Nanobody recognition of the phosphatase KdsC

Target, 3-deoxy-D-manno-octulosonate 8-phosphate phosphatase KdsC from Succinivibrionaceae: MMEKIDTCYGPIDAAIFEKLKNIELIIFDVDGTLTDAGVYLDAKDGEYKKFNTKDGLGIMNLLKSGLKAAVITGRTSPLTVRRMKEVHIDYILQGQLDKGPALDKLCNDFNLTPDKIAVIGDDLNDLPLFQRVGFSACPKDAHSYIQKIASIVLHRDGGHGAGRELCDLLMMAHGLLNTDGGPK

Starting nanobody, numbered sequentially along the chain: QVQLVESGGGLVQAGGSLRLSCAASESIFSFAAMGWFRQAPGPEREFVATITTRLGSTYYRNSVKGRFTISRDNAKNTVYLQMNNMKPEDTAVYYCAAKEYSRGFRASSYDYWGQGTQVTVSS

A model of the two together, with the target as the first chain:
Amino acid sequence: MMEKIDTCYGPIDAAIFEKLKNIELIIFDVDGTLTDAGVYLDAKDGEYKKFNTKDGLGIMNLLKSGLKAAVITGRTSPLTVRRMKEVHIDYILQGQLDKGPALDKLCNDFNLTPDKIAVIGDDLNDLPLFQRVGFSACPKDAHSYIQKIASIVLHRDGGHGAGRELCDLLMMAHGLLNTDGGPK
Amino acid sequence: QVQLVESGGGLVQAGGSLRLSCAASESIFSFAAMGWFRQAPGPEREFVATITTRLGSTYYRNSVKGRFTISRDNAKNTVYLQMNNMKPEDTAVYYCAAKEYSRGFRASSYDYWGQGTQVTVSS
């Protein structure tokens, strides 16, 4: 008998909210999660990333509430560092070809066990995290295998509010945000 | 301007108790967390305890677990550190600190600091 809770993102299983109550930190992937996975280049060495302001507000609200956030990403880009500083994420691990050891470092640095951690990611390079963390989420447009194994498939696409959605759901689970999305 | 004002420091015998208070000049909900650091003679402020202001989650340095308790009174915009079974090694200047966002754990992640209050534990 699966009870559902109505949210501004649609009905969500109550069991998911029980798992989220235990979560203290979200790990964000960047490309395909906080972005639409586009690679934007110009003919003169220009490289661009498109981040989403809704995700930014979700992250800032999360961090202001006392919950924690970090980035673990395979790519290295100063654009990522710049954007994460704007939204007050200061724990950023870039160039992580294998995210397993990165999770070990994060757990040690935050003094947390993986069961207190959620991850949001969109593709197979996030498997080492998905297999170990207490809660896993993916954008609606994530790789089909990631969708099968995630604790939740979010209603928003990568770079189009998926990060915001997880932030909001975590805050709702902790009683920091109403399920209609309004402030408490 | 955010101001943090510590009080409750002083001299106490080993095994005794003190309670420190930190009054904030604005709602403590403006901060993700508040906490206490201490500095004995030496260059670094040592983490003691923190509390997330909205969630009430507490974190302690291992050497003070079971002896110290951090708490908050939202209506008074005040955070407390109850220090029991005090030891001479607890002697230090104690600083209240607050951070606006839940960034890292180190002193460098804290945005606001009080002036400090001396705690001395006699043997």

All structures and binding outcomes described here were predicted by computation, and none was measured.

1. The first mutation, F105H, replaced a CDR3 phenylalanine that grazed the target's Phe110. Predicted binding was essentially unchanged, and the starting design remained the baseline. Histidine only brushed the target's Asp109 and Phe110, so there was probably little to gain or lose.

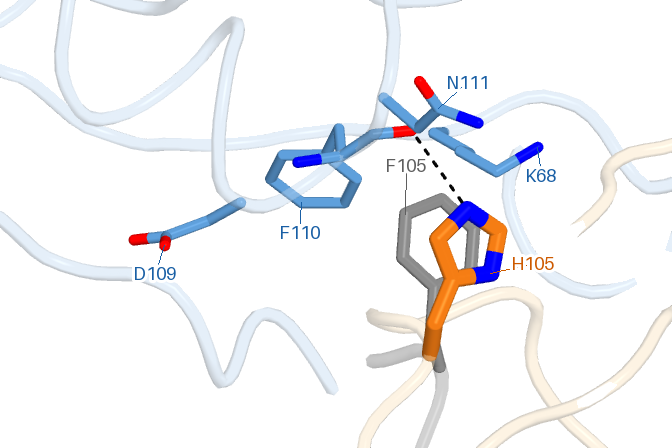
F105H near target Lys68, Asp109, Phe110 and Asn111, with the old side chain gray, the new one orange and target residues blue. Here and below, any dashes link polar atoms that lie close in one sampled model; the text counts only contacts that most of the models share.

2. S57I changed a CDR2 serine that had no lasting contact with the target. The mutation was predicted to boost binding and entered the baseline. Isoleucine rested against the target's Glu24, and the added buried surface apparently outweighed a hydrogen bond lost between binder Ser102 and the backbone of target Leu67.

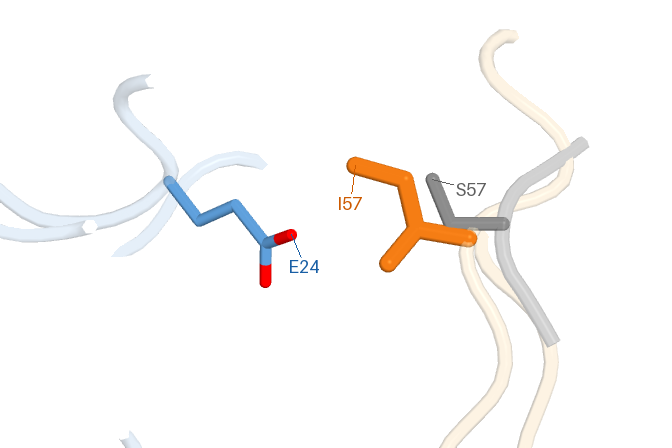
S57I beside target Glu24.

3. Y101F removed the hydroxyl from a CDR3 tyrosine lying against target Met60, Leu63, Lys64 and His88. It was expected neither to help nor to hurt, and tyrosine stayed. Phenylalanine kept all these neighbours, suggesting that the ring did the work.

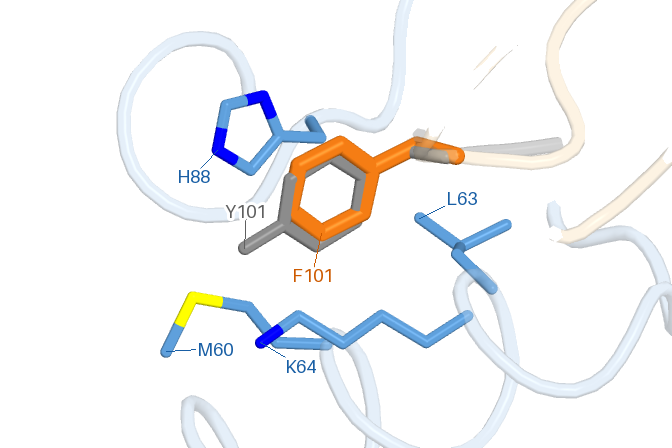
Y101F among target Met60, Leu63, Lys64 and His88.

4. This round combined T52E and L55I in CDR2. Thr52 had touched target Gly66, while Leu55 had nestled against target Leu67, His174 and Leu176. The pair was predicted to diminish binding sharply and was dropped. Glu52 still touched Gly66 and formed a salt bridge with target Lys68, but Ile55 no longer reached His174. Either crowding a charge against Gly66 or reshaping the hydrophobic contact could have been responsible.

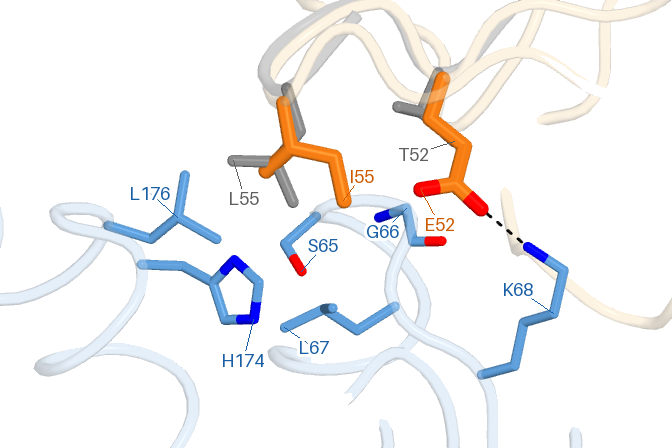
T52E and L55I with target Gly66, Leu67, Lys68, His174 and Leu176.

5. G104S gave a side chain to a CDR3 glycine that had only skimmed target Asp90. It was expected to help and was carried forward. Serine hydrogen-bonded to Asp90 through both backbone and side chain, and leaned on target Phe110. Binder Arg103, Arg106 and framework Tyr60 also gained hydrogen bonds, to target His88, Asp90 and Asn111 respectively. A small donor suits a carboxylate, and replacing flexible glycine may have steadied the loop.

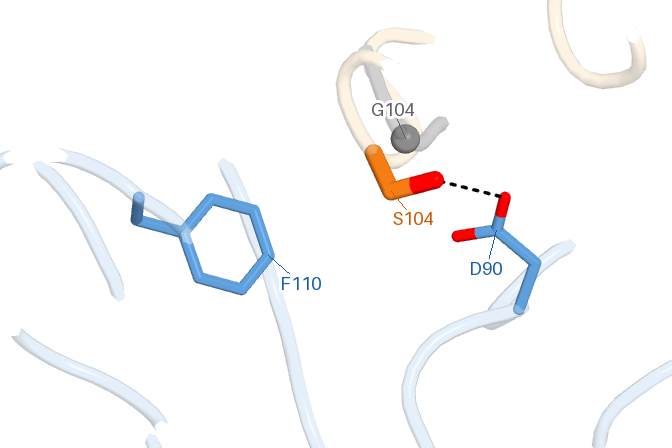
G104S with target Asp90 and Phe110.

6. R103S shortened a CDR3 arginine that lay against target His88 and Asp90, hydrogen-bonding to His88 and, through its own backbone, to target Lys68. Predicted binding held level, and the baseline stood. Serine retained only the backbone bond, and binder Ser104 lost touch with target Phe110. The arginine's side-chain contacts therefore seemed dispensable.

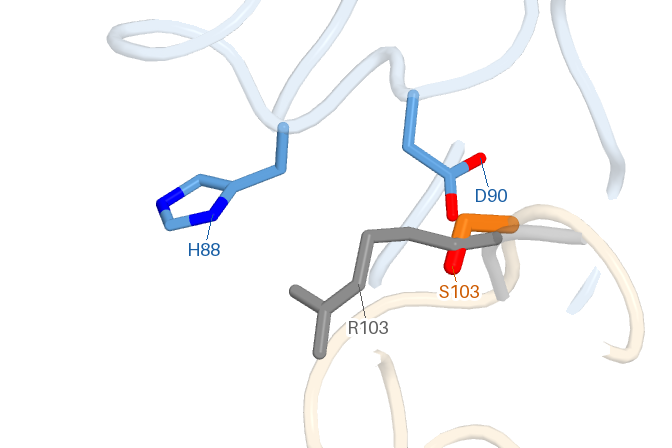
R103S near target His88 and Asp90.

7. R103M put methionine in place of the same arginine, the neighbour of target His88 and Asp90. A large loss of binding was predicted, so arginine was kept. Methionine lay against target Lys68 without the backbone hydrogen bond. Despite some new contacts nearby, binder Ser102 and Tyr60 lost their bonds to target Gly66 and Asn111. Since serine had been tolerated, the likely problem was a hydrophobic side chain rearranging this polar region.

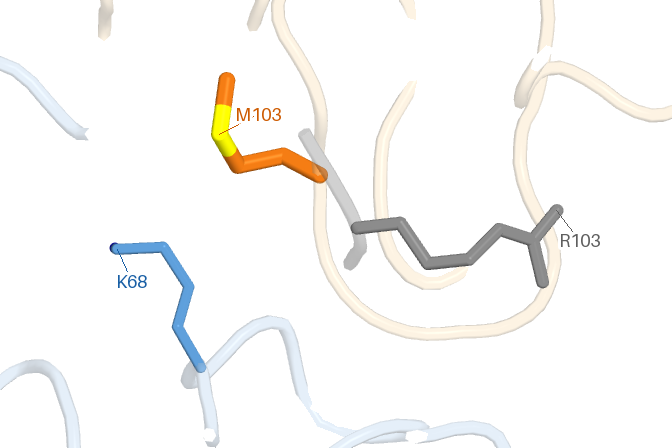
R103M beside target Lys68, with the old binder laid onto the new pose.

8. K99A and F105Y were made together in CDR3. Binder Lys99 had sat close to the like charge of target Lys68, and Phe105 by then rested on target Lys68 and Phe110. The combination was predicted to boost binding and became the baseline. Ala99 made no steady contact, while Tyr105 kept the ring's packing and hydrogen-bonded to the Phe110 backbone. Binder Tyr101 and Ser109 gained bonds to target His88 and Asp90 respectively, though Arg103 lost its bond to His88. Relief of repulsion and the new hydroxyl were both plausible causes, which this round could not separate.

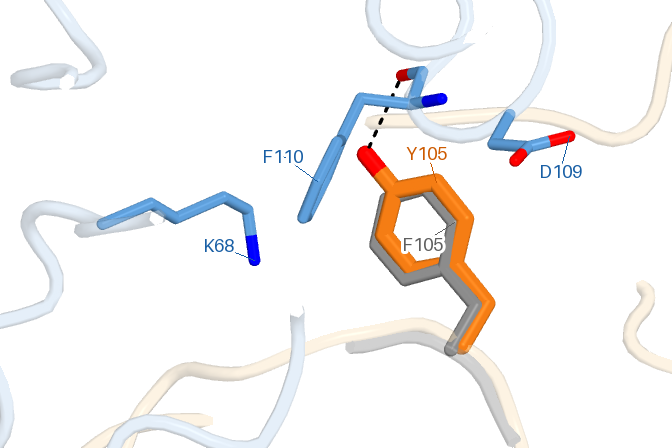
F105Y with target Lys68, Asp109 and Phe110.

9. Y105V exchanged the ring lying on target Lys68 and Phe110 for a short, branched side chain. This was expected to hurt, and it was not retained. Valine merely grazed target Asp109, Phe110 and Asn111, and binder Ser104 lost its backbone bond to Asp90, although binder Arg103 gained a salt bridge there. Valine was probably too small to cover the surface that a ring had spanned.

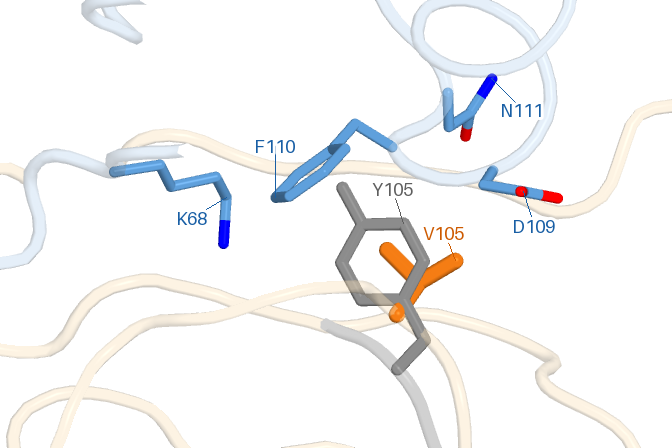
Y105V near target Lys68, Asp109, Phe110 and Asn111.

10. Y101W enlarged the ring that contacted target Met60, Leu63, Lys64 and His88 and now also hydrogen-bonded to His88. No real change in binding was predicted, leaving the baseline intact. Tryptophan kept the packing without the hydrogen bond. This helical patch appeared to accept any of the aromatic residues tried.

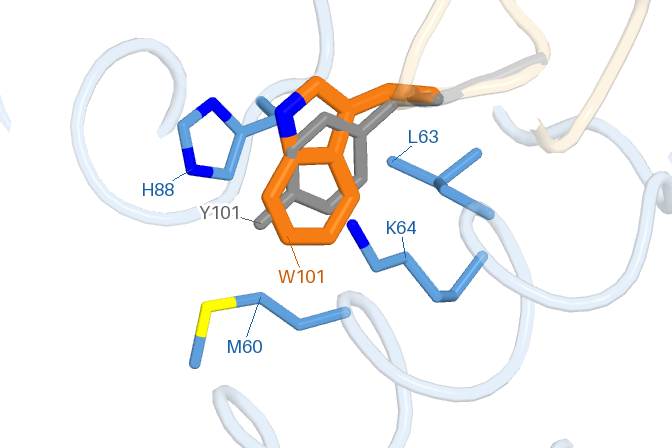
Y101W among target Met60, Leu63, Lys64 and His88.

11. R54S truncated a CDR2 arginine that leaned on target Leu176. The mutation was expected to hurt badly and was discarded. The variant could not be placed reliably on the target, so its contacts were unknown. The long side chain may have helped seat CDR2, but that modest contact hardly explained so large an effect.

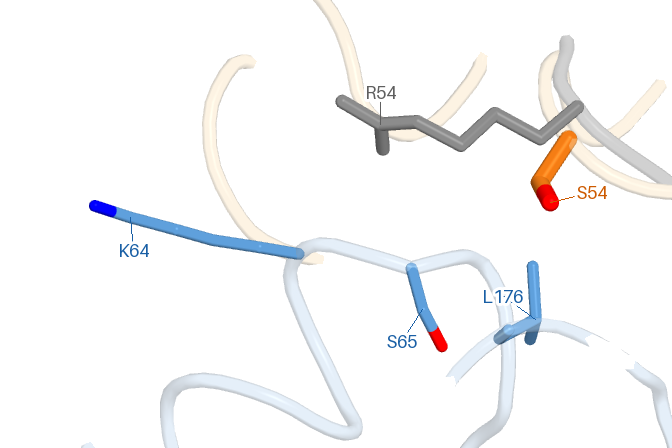
R54S near target Lys64, Ser65 and Leu176, with the variant laid onto the earlier design's pose.

12. Y105F removed the hydroxyl bonded to the backbone of target Phe110, restoring the original residue. Binding was predicted to stay about the same, and tyrosine remained. Phenylalanine still covered target Lys68 and Phe110. The hydroxyl thus seemed to add little, pointing to K99A and the removal of a like charge as the main source of the gain in round 8.

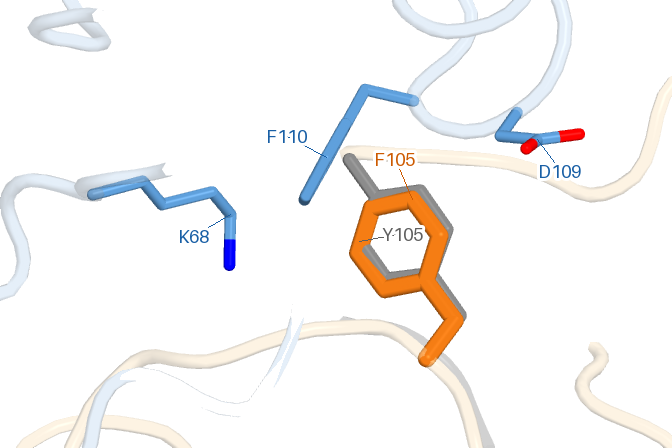
Y105F with target Lys68, Asp109 and Phe110.

13. R106I replaced a CDR3 arginine that formed a salt bridge with target Asp90 and a hydrogen bond to its backbone. The predicted effect was negligible, and the mutation was not adopted. Isoleucine made only glancing contact with Asp90. Salt bridges exposed to water often contribute little, which may have been the case here.

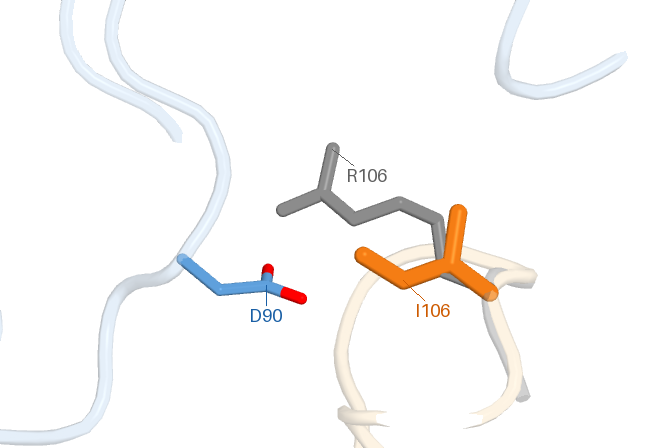
R106I beside target Asp90.

14. R103Y introduced a ring where arginine had touched target His88 and Asp90 and made a backbone bond to target Lys68. Binding was predicted to diminish greatly, and the baseline held. The nanobody shifted, leaving tyrosine without a stable partner and pulling binder Arg54 and Leu55 off target Leu176. As with methionine, a bulky, largely nonpolar group seemed incompatible with the original arrangement.

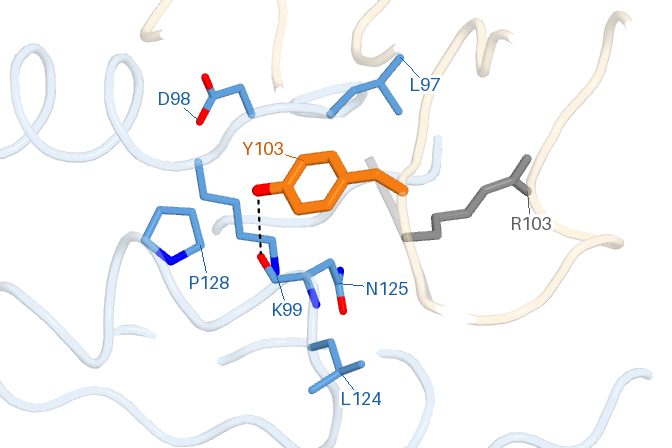
R103Y with target Leu97, Asp98, Lys99, Leu124, Asn125 and Pro128, with the old binder laid onto the new pose.

15. S102K lengthened a CDR3 serine that sat against target Gly66 and hydrogen-bonded to Lys68 and the backbones of Leu63 and Gly66. It was expected to hurt severely and was set aside. Lysine reached instead to target His88 and Asp90, forming a salt bridge with the latter. The pose moved, and binder Ile57 and Tyr59 lost target Glu24. The snug serine site probably had no room for a long, charged chain.

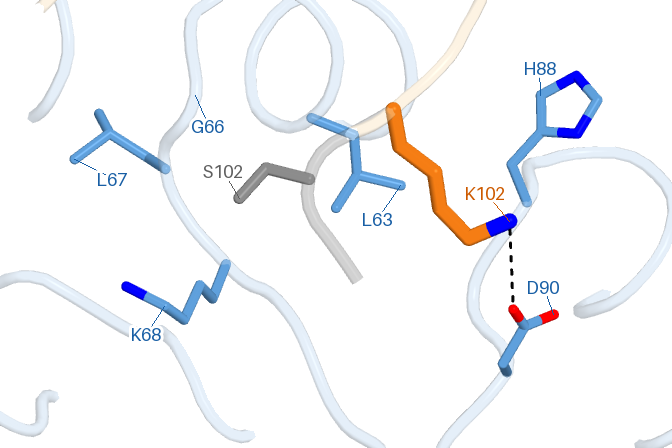
S102K with target Leu63, Gly66, Leu67, Lys68, His88 and Asp90.

16. R103L was paired with S104T. Arg103 had lain against target His88 and Asp90, while Ser104 had bonded to Asp90 and touched target Phe110. Together they were predicted to diminish binding steeply, and neither was kept. Leucine preserved the backbone bond to target Lys68 but left His88. Threonine packed against target Tyr91 and Phe110 without bonding to Asp90, and binder Arg106 lost its bond to that residue's backbone. Either a hydrophobic residue at 103 or branching at 104 could have disrupted the network.

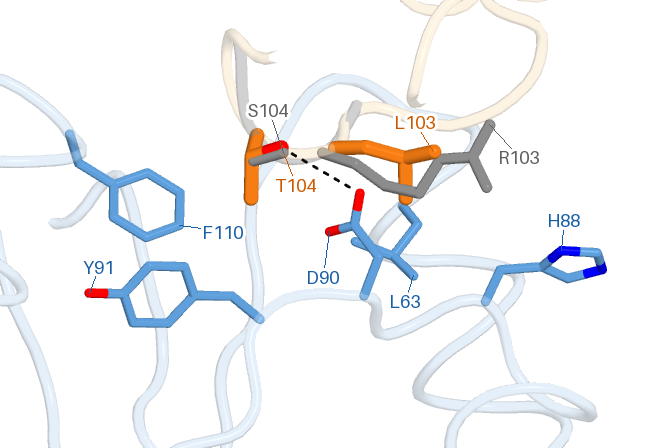
R103L and S104T with target Leu63, His88, Asp90, Tyr91 and Phe110.

The best design was the baseline from round 8, carrying S57I, K99A, G104S and F105Y. It had a confidently modelled interface and was predicted to bind far better than the starting nanobody.

Final sequence: QVQLVESGGGLVQAGGSLRLSCAASESIFSFAAMGWFRQAPGPEREFVATITTRLGITYYRNSVKGRFTISRDNAKNTVYLQMNNMKPEDTAVYYCAAAEYSRSYRASSYDYWGQGTQVTVSS

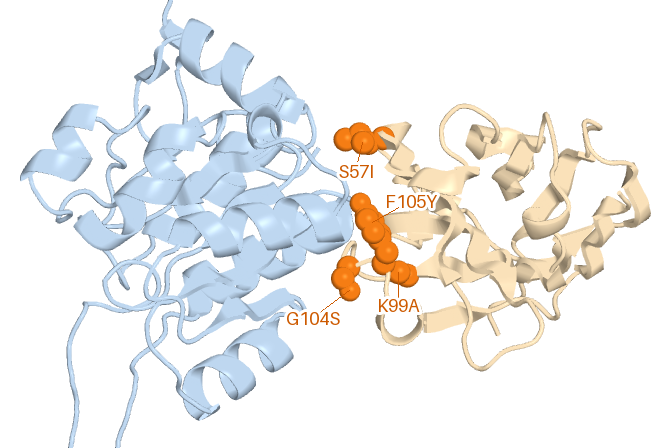
The final complex, with the target pale blue, the binder pale orange and side chains that differ from the start as orange spheres.

Against this target, the predictions favored an interface carried by binder residues 101 to 105. They favored aromatic rings at 101, on the target's Met60–Lys64 patch, and at 105, over target Lys68 and Phe110, with hydroxyls optional. Serine suited 102, beside the target backbone at Leu63 and Gly66, and 104, beside target Asp90. Position 103 accepted polar arginine or serine, and 99 appeared better without a positive charge near target Lys68. In CDR2, the predictions favored isoleucine at 57 against target Glu24, arginine at 54 against Leu176, and keeping Thr52 and Leu55, which were changed only as a pair. They disfavored large hydrophobic residues at 103, lysine at 102, valine at 105 and serine at 54, and new salt bridges did not rescue designs that lost packing or backbone hydrogen bonds.